# Mutations in a minibinder against a cytochrome c domain-containing protein

The target is a cytochrome c domain-containing protein from Elusimicrobia bacterium CG1_02_56_21.

Target sequence: MIKRTAAISGILLLCGQAMPSFAAEASRNYKSLCVSCHGKDAKGVPAMTKVFKVAPSEMDLTSEEVQAKADADLAKAIHDGKGKMPAFKNKLSDKQIAELVKFVKTPGAAQKP

Starting binder sequence: EFSLRLEGLPEEAAENVRQVFRMMREAGELTPEIMAEFSREFLANPLDEGETATFELYRDGKLVLVLERQ

Backbone model:
């Protein structure tokens, strides 16, 4: 349901109705916690692959390697950390982590307008 | 031995930058070129529009890079 919150206010465009949006929350969390290593487009920041000596595909969240992983495996990596990536369990709840996984697996979400 | 000073950032963004900087120092292969690329990439992706930020990078106590976002 993309937008149809205001049945009555046909003026919708303005909605006083706050819709809790997991996508918006996930987008904010991605920008605050992930973008500096993974980039706004989720393809990885080249300097980070060099400094941490990791394969670029490991920083590129849009790669088939990452996209083919099970949601639970990505969630565990965010929760507990993996290699050079820190654990986020002390900054994000399990629900927030799950929404980040959905965000990363939604085509175009990180690159998007 | 690099050190970084940050000004103007919201605490959420500043904390993330400090964490990444510490991770890069722990990796042990920091160079001026890597720091310049990191700083430019970060400044191109602000958490909020209109956010100002000043990055001052020091090497051995000497200022080597200043980047500012208006």

All structures are computer models, and the effects on binding are predicted from them rather than measured.

## Met24 to Arg, Pro46 to Met

These substitutions are predicted to reduce affinity for the target. In the binder's first helix, Met24 packs against target Met48 and Val51, while loop residue Pro46 only grazes target Lys31. The variant has no reliable binding pose, possibly because arginine brings charge to a nonpolar patch. The starting design remains the current lead.

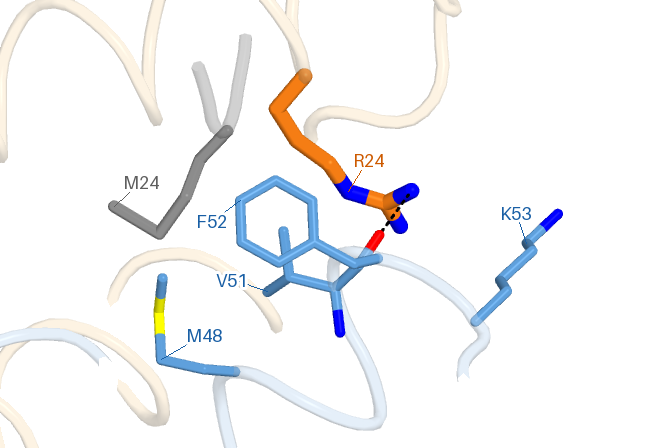
Met24 to Arg (old side chain gray, new orange) with target Met48, Val51, Phe52 and Lys53 (blue). Only one of the repeated predictions is pictured each time, with dashes for its possible hydrogen bonds; the text counts only contacts that most of the models share.

## Glu15 to Asp, Val20 to Asp, Met23 to Leu, Glu37 to Phe

The computed verdict on this variant is an impaired binder. In the current lead, Val20 touches target Cys37, Met23 meets target Phe52 and Pro86, and Glu37 hydrogen-bonds to the backbone of target Ala47. Phenylalanine's side chain cannot make that bond, a possible cause, although the variant's pose is uncertain.

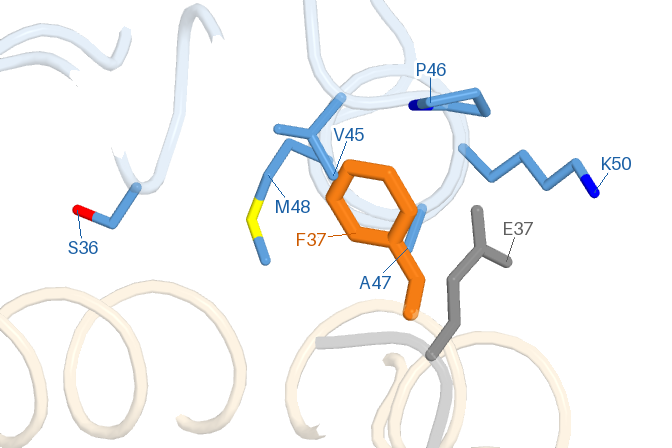
Glu37 to Phe, overlaid on the earlier pose, with target Pro46, Ala47 and Met48.

## Glu12 to Gln, Asn16 to Trp, Glu37 to Phe, Asn45 to Asp

The expected effect is much weaker binding. Binder Asn16 hydrogen-bonds to the backbone of target Ser32, and binder Asn45 rests against target Lys40. Aromatic replacements for both Asn16 and Glu37 probably remove polar anchors from both binder helices, and no dependable pose emerges.

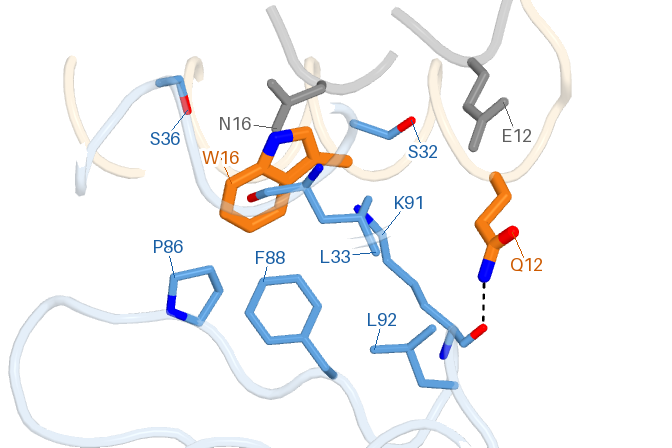
Asn16 to Trp and Glu12 to Gln with target Ser32, Leu33 and Phe88.

## Glu12 to Lys, Val20 to His, Met24 to Phe, Leu47 to Phe

The takeaway for this trial is that predicted binding deteriorates. In the current lead, loop residue Leu47 lies against target Lys31 and Ser32. Rigid rings may fit poorly where binder Val20, Met24 and Leu47 pack, though the variant cannot be placed reliably.

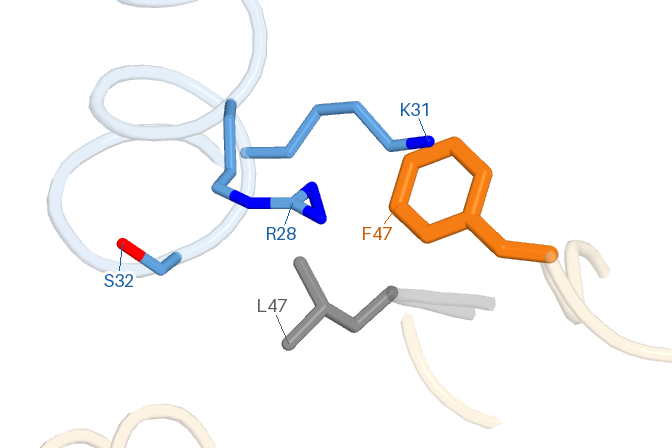
Leu47 to Phe, overlaid on the earlier pose, with target Arg28, Lys31 and Ser32.

## Phe38 to Leu, Asn45 to Gln

This pair of substitutions sharply reduces predicted affinity. Phe38, in the binder's second helix, covers target Ser36 and Met48. Leucine offers less packing surface, and the longer glutamine may disturb the contact with target Lys40, but without a trustworthy pose both explanations are tentative.

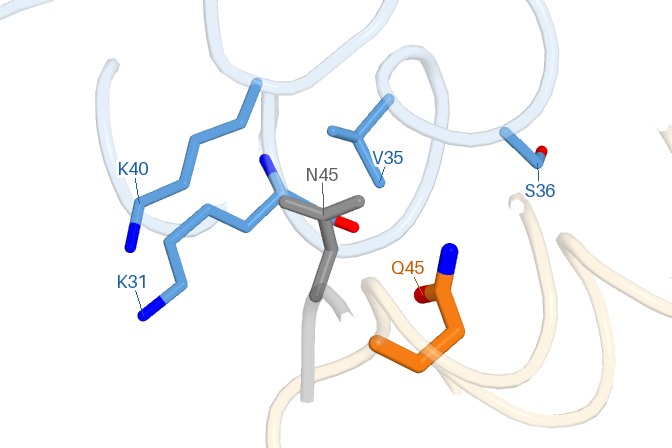
Asn45 to Gln, overlaid on the earlier pose, with target Lys31, Val35 and Lys40.

## Glu12 to Leu, Glu41 to Gln, Asp48 to Glu, Tyr58 to Asp

The modelled verdict is a severely impaired binder. Of these binder residues, only Glu41 makes a substantial contact, with target Val45, so the contacts hardly explain the loss or the uncertain pose. Aspartate in place of Tyr58 might destabilize the binder's second strand.

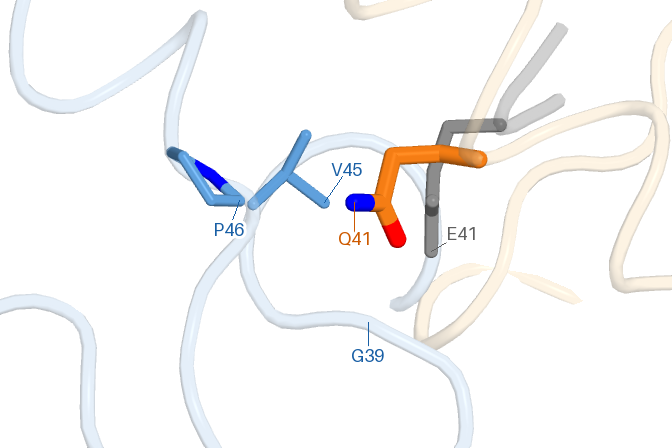
Glu41 to Gln, overlaid on the earlier pose, with target Gly39, Val45 and Pro46.

## Met24 to Arg, Glu37 to Arg

Binding is expected to become much weaker with these two arginines. One replaces nonpolar packing against target Met48 and Val51, and the other replaces a hydrogen-bond acceptor facing target Ala47 with a donor. Either could contribute to the lack of a settled pose.

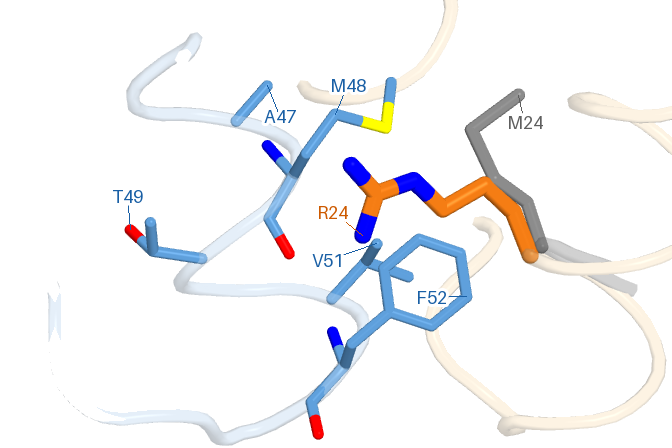
Met24 to Arg, overlaid on the earlier pose, with target Met48, Val51 and Phe52.

## Asn16 to Thr, Ala27 to Asn, Pro46 to Val, Leu47 to Met

Predicted binding deteriorates with this combination. Binder Ala27 sits against target Val51 and Phe52, an unpromising site for polar asparagine. Threonine at binder position 16 may also fall short of the backbone of target Ser32. The new contacts are unresolved.

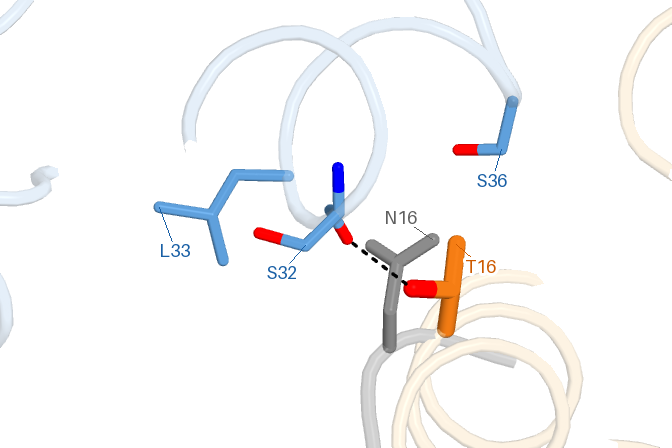
Asn16 to Thr with target Ser32, Leu33 and Ser36.

## Asn16 to Val, Met23 to Ile, Ala27 to Pro, Glu29 to Ile

These substitutions greatly reduce computed affinity. The new side chains can form neither the hydrogen bond of binder Asn16 nor the salt bridge from binder Glu29 to target Lys53. Proline may also distort the first helix, and no reliable pose is found.

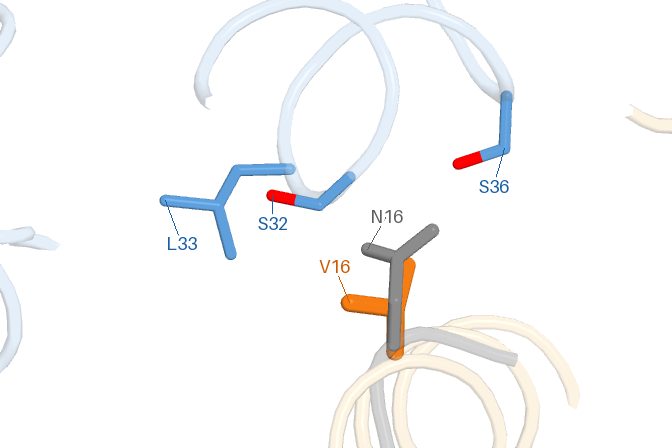
Asn16 to Val, overlaid on the earlier pose, with target Ser32, Leu33 and Ser36.

## Val20 to Met, Phe38 to His, Pro46 to Trp, Leu47 to Thr

The predicted verdict is an impaired binder. Histidine is more polar than binder Phe38 and may suit target Met48 less well, while methionine could crowd target Cys37. The pose is uncertain, and the starting design is still the current lead.

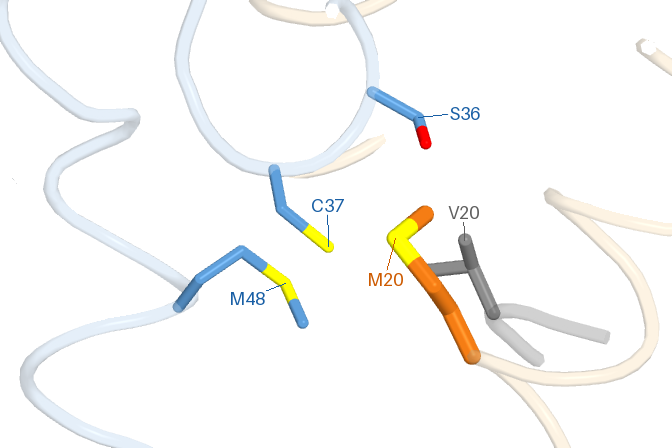
Val20 to Met with target Ser36, Cys37 and Met48.

## Glu12 to Gln, Ala13 to Thr, Val20 to Thr, Glu41 to Gln

The expected effect is stronger binding, and this variant becomes the current lead. Where binder Glu12 only brushes target Ser32, Gln12 hydrogen-bonds to it and packs against target Leu33. Binder Thr13 also reaches Ser32, whereas alanine has no steady contact. Binder position 20 exchanges packing against target Cys37 for a hydrogen bond to target Ser36, which binder Gln41 now touches alongside target Val45.

Elsewhere, binder Ala44 meets target Lys40, and binder Asn45 and Pro46 engage target Lys31 as binder Leu47 disengages. Neutral polar groups plausibly suit the two target serines, but no mutation can be credited alone.

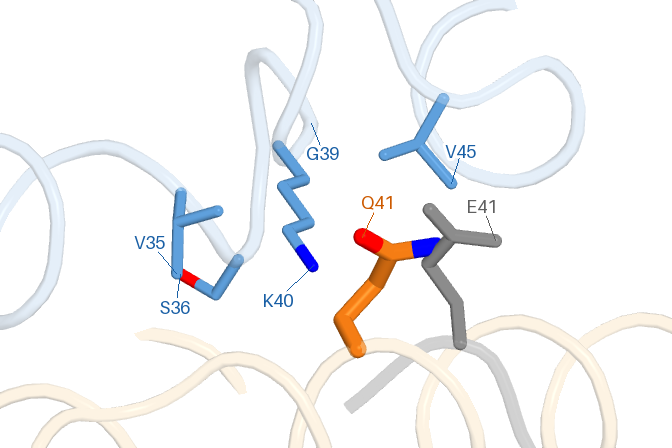
Glu41 to Gln with target Ser36, Lys40 and Val45.

## Asn16 to Trp, Met23 to Trp, Glu33 to Asp, Gln41 to Leu

The takeaway here is that modelled binding deteriorates sharply. Asn16 in the current lead hydrogen-bonds to the backbones of target Ser32 and Leu33. Tryptophan probably cannot reproduce that arrangement, and the second tryptophan may crowd target Phe52 and Pro86. No convincing pose results.

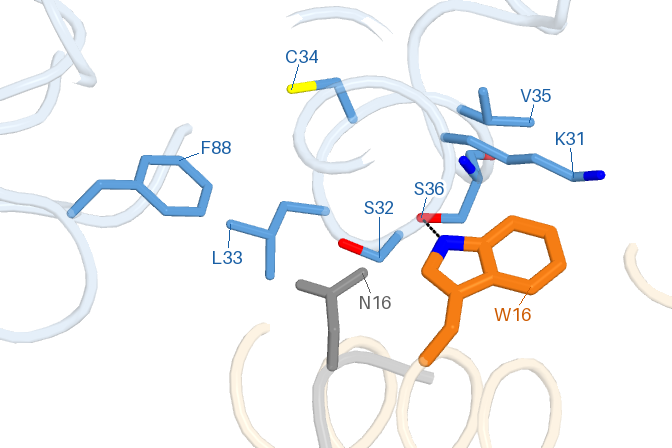
Asn16 to Trp with target Ser32, Leu33 and Ser36.

## Leu30 to Ala, Phe38 to Trp

This double substitution reduces predicted affinity. Binder Ala30 loses leucine's marginal contact with target Val51, while binder Trp38 keeps the packing against target Met48 and adds a hydrogen bond to the backbone of target Ser36. Other contacts also form, but binder Ile34 leaves target Val51, binder Gln41 leaves target Ser36, and binder Asn45 loses its hydrogen bond to target Lys31. The larger ring may shift the interface at a net cost.

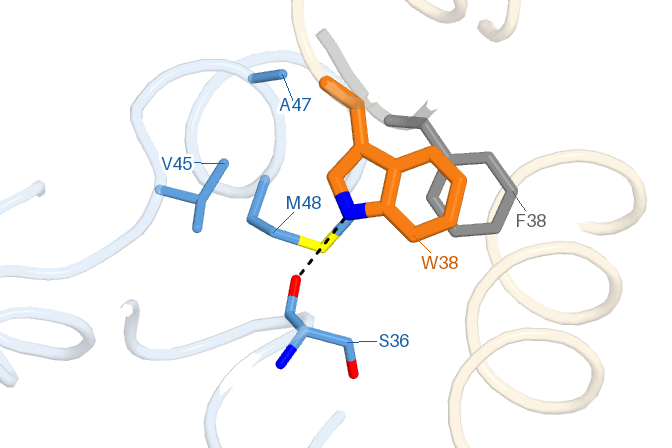
Phe38 to Trp with target Ser36, Val45, Ala47 and Met48.

## Pro46 to Met, Asp48 to Glu

The computed verdict on this loop variant is an impaired binder. Binder Pro46 nestles against target Arg28, Lys31 and Ser32, whereas methionine lies against target Val35 and Ser36. Binder Asp48 forms a salt bridge with target Arg28, but glutamate only touches target Lys31. Keeping the charge is apparently insufficient, perhaps because the bridge depends on side-chain length or proline's rigidity.

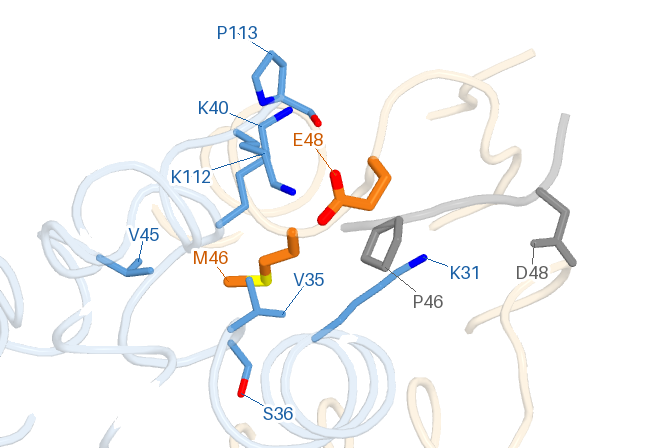
Pro46 to Met and Asp48 to Glu, with the old binder overlaid on the new pose, beside target Lys31, Val35 and Ser36.

## Met24 to Arg, Ala27 to Ser, Glu33 to Phe, Ile34 to Tyr

The expected effect is far weaker binding. Binder Met24, Ala27 and Ile34 together cover target Ala47, Met48, Val51 and Phe52. Adding charge, polarity and bulk probably disrupts this hydrophobic cluster, and the variant has no well-defined pose.

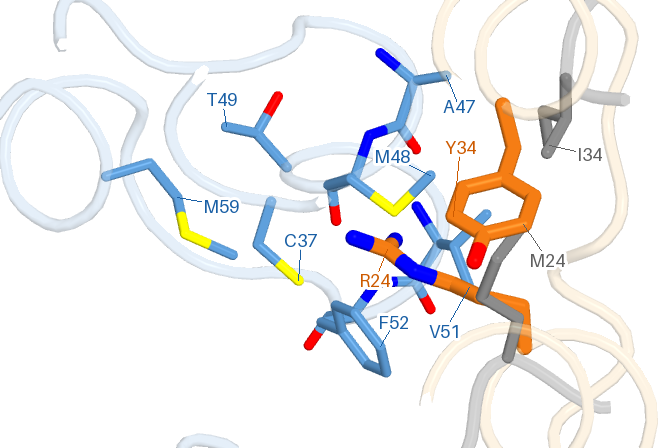
Met24 to Arg and Ile34 to Tyr, overlaid on the earlier pose, with target Ala47, Met48, Val51 and Phe52.

## Met23 to Asp, Gln41 to Thr

Predicted binding improves greatly with this pair, and both mutations join the current lead. Binder Asp23 keeps methionine's contact with target Phe52 but not with Pro86. Binder Thr41 packs against target Ser36 and Val45, as glutamine does. Binder Thr13 gains a hydrogen bond to target Ser32, while binder Gln19, Thr20 and Ile34 lose contacts with target Lys91, Ser36 and Val51, respectively.

These contacts do not explain so large a gain. Threonine may provide the same packing while giving up less flexibility, but neither mutation is tested alone.

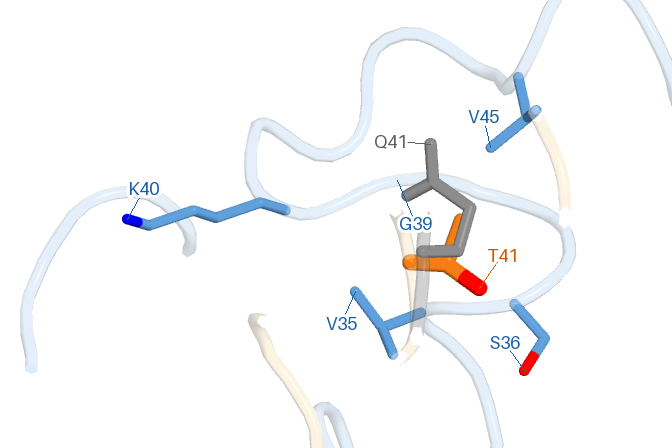
Gln41 to Thr with target Ser36, Lys40 and Val45.

## Ala27 to Leu, Leu30 to Arg, Ile34 to Met, Glu37 to Arg

These substitutions strongly reduce modelled affinity. In the current lead, Ala27 touches target Phe52, while Ile34 and Glu37 meet target Ala47. Arginine probably forfeits the hydrogen bond of Glu37, and leucine may overfill alanine's space, though the pose is unresolved.

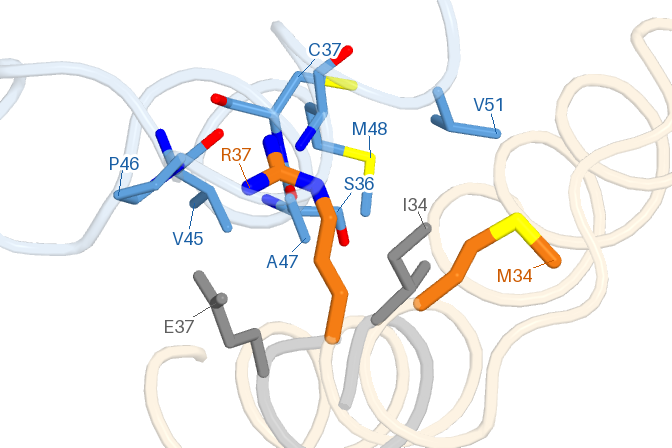
Glu37 to Arg and Ile34 to Met, overlaid on the earlier pose, with target Ala47, Met48 and Val51.

## Gln12 to Arg, Met24 to Ile, Ile34 to Leu, Pro46 to Gln

The predicted verdict is a severely impaired binder. All four original residues pack against the target, and the variant cannot be positioned reliably. Branched isoleucine may lack methionine's reach across target Met48, Val51 and Phe52, and losing proline may loosen the binder loop beside target Arg28.

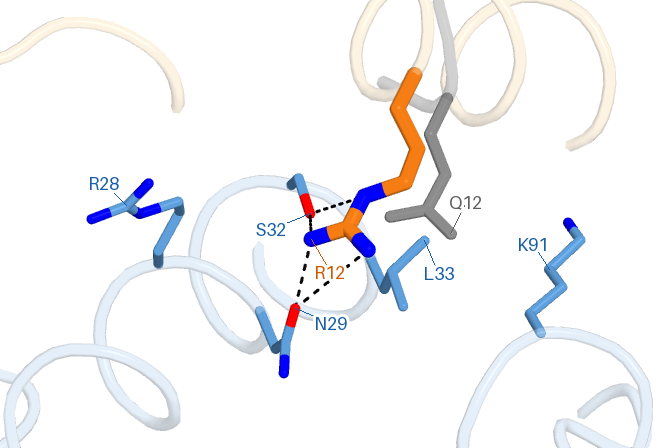
Gln12 to Arg with target Arg28, Ser32 and Leu33.

## The final design and what the target favors

The best design comes from the Met23 to Asp, Gln41 to Thr trial and also carries Glu12 to Gln, Ala13 to Thr and Val20 to Thr. It has a confidently modelled interface and is predicted to bind far better than the starting design.

Final sequence: EFSLRLEGLPEQTAENVRQTFRDMREAGELTPEIMAEFSRTFLANPLDEGETATFELYRDGKLVLVLERQ

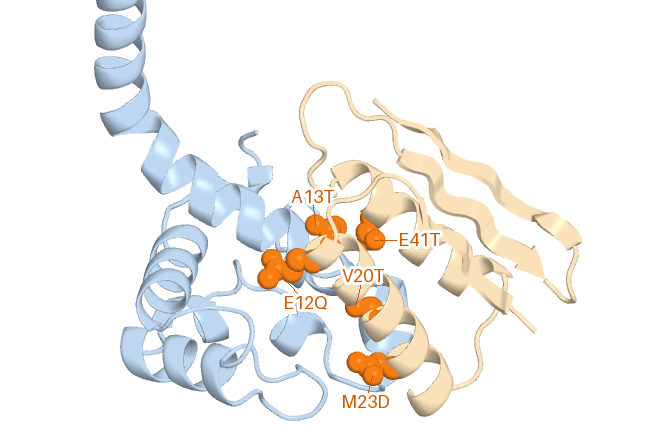
The final complex, with the target pale blue, the binder pale orange and side chains that differ from the start as orange spheres.

The predictions favor nonpolar binder residues over target Ala47, Met48, Val51 and Phe52: flexible Met24, small Ala27, aliphatic Ile34 and aromatic Phe38. They also favor hydrogen bonds to the target backbone, from binder Asn16 to Ser32 and Leu33, from binder Glu37 to Ala47, and from binder Asn45 to Lys31. Around target Ser32, Leu33 and Ser36, the preferred design has neutral polar residues at positions 12, 13, 20 and 41. It accommodates Asp23 beside target Phe52 and keeps Pro46 and Asp48 against target Arg28.

The predictions disfavor variants with arginine at binder position 24, replacements for Asn16, Glu37, Phe38 or Pro46, or larger residues at position 27. Because every trial combines mutations, these preferences for individual positions remain inferences.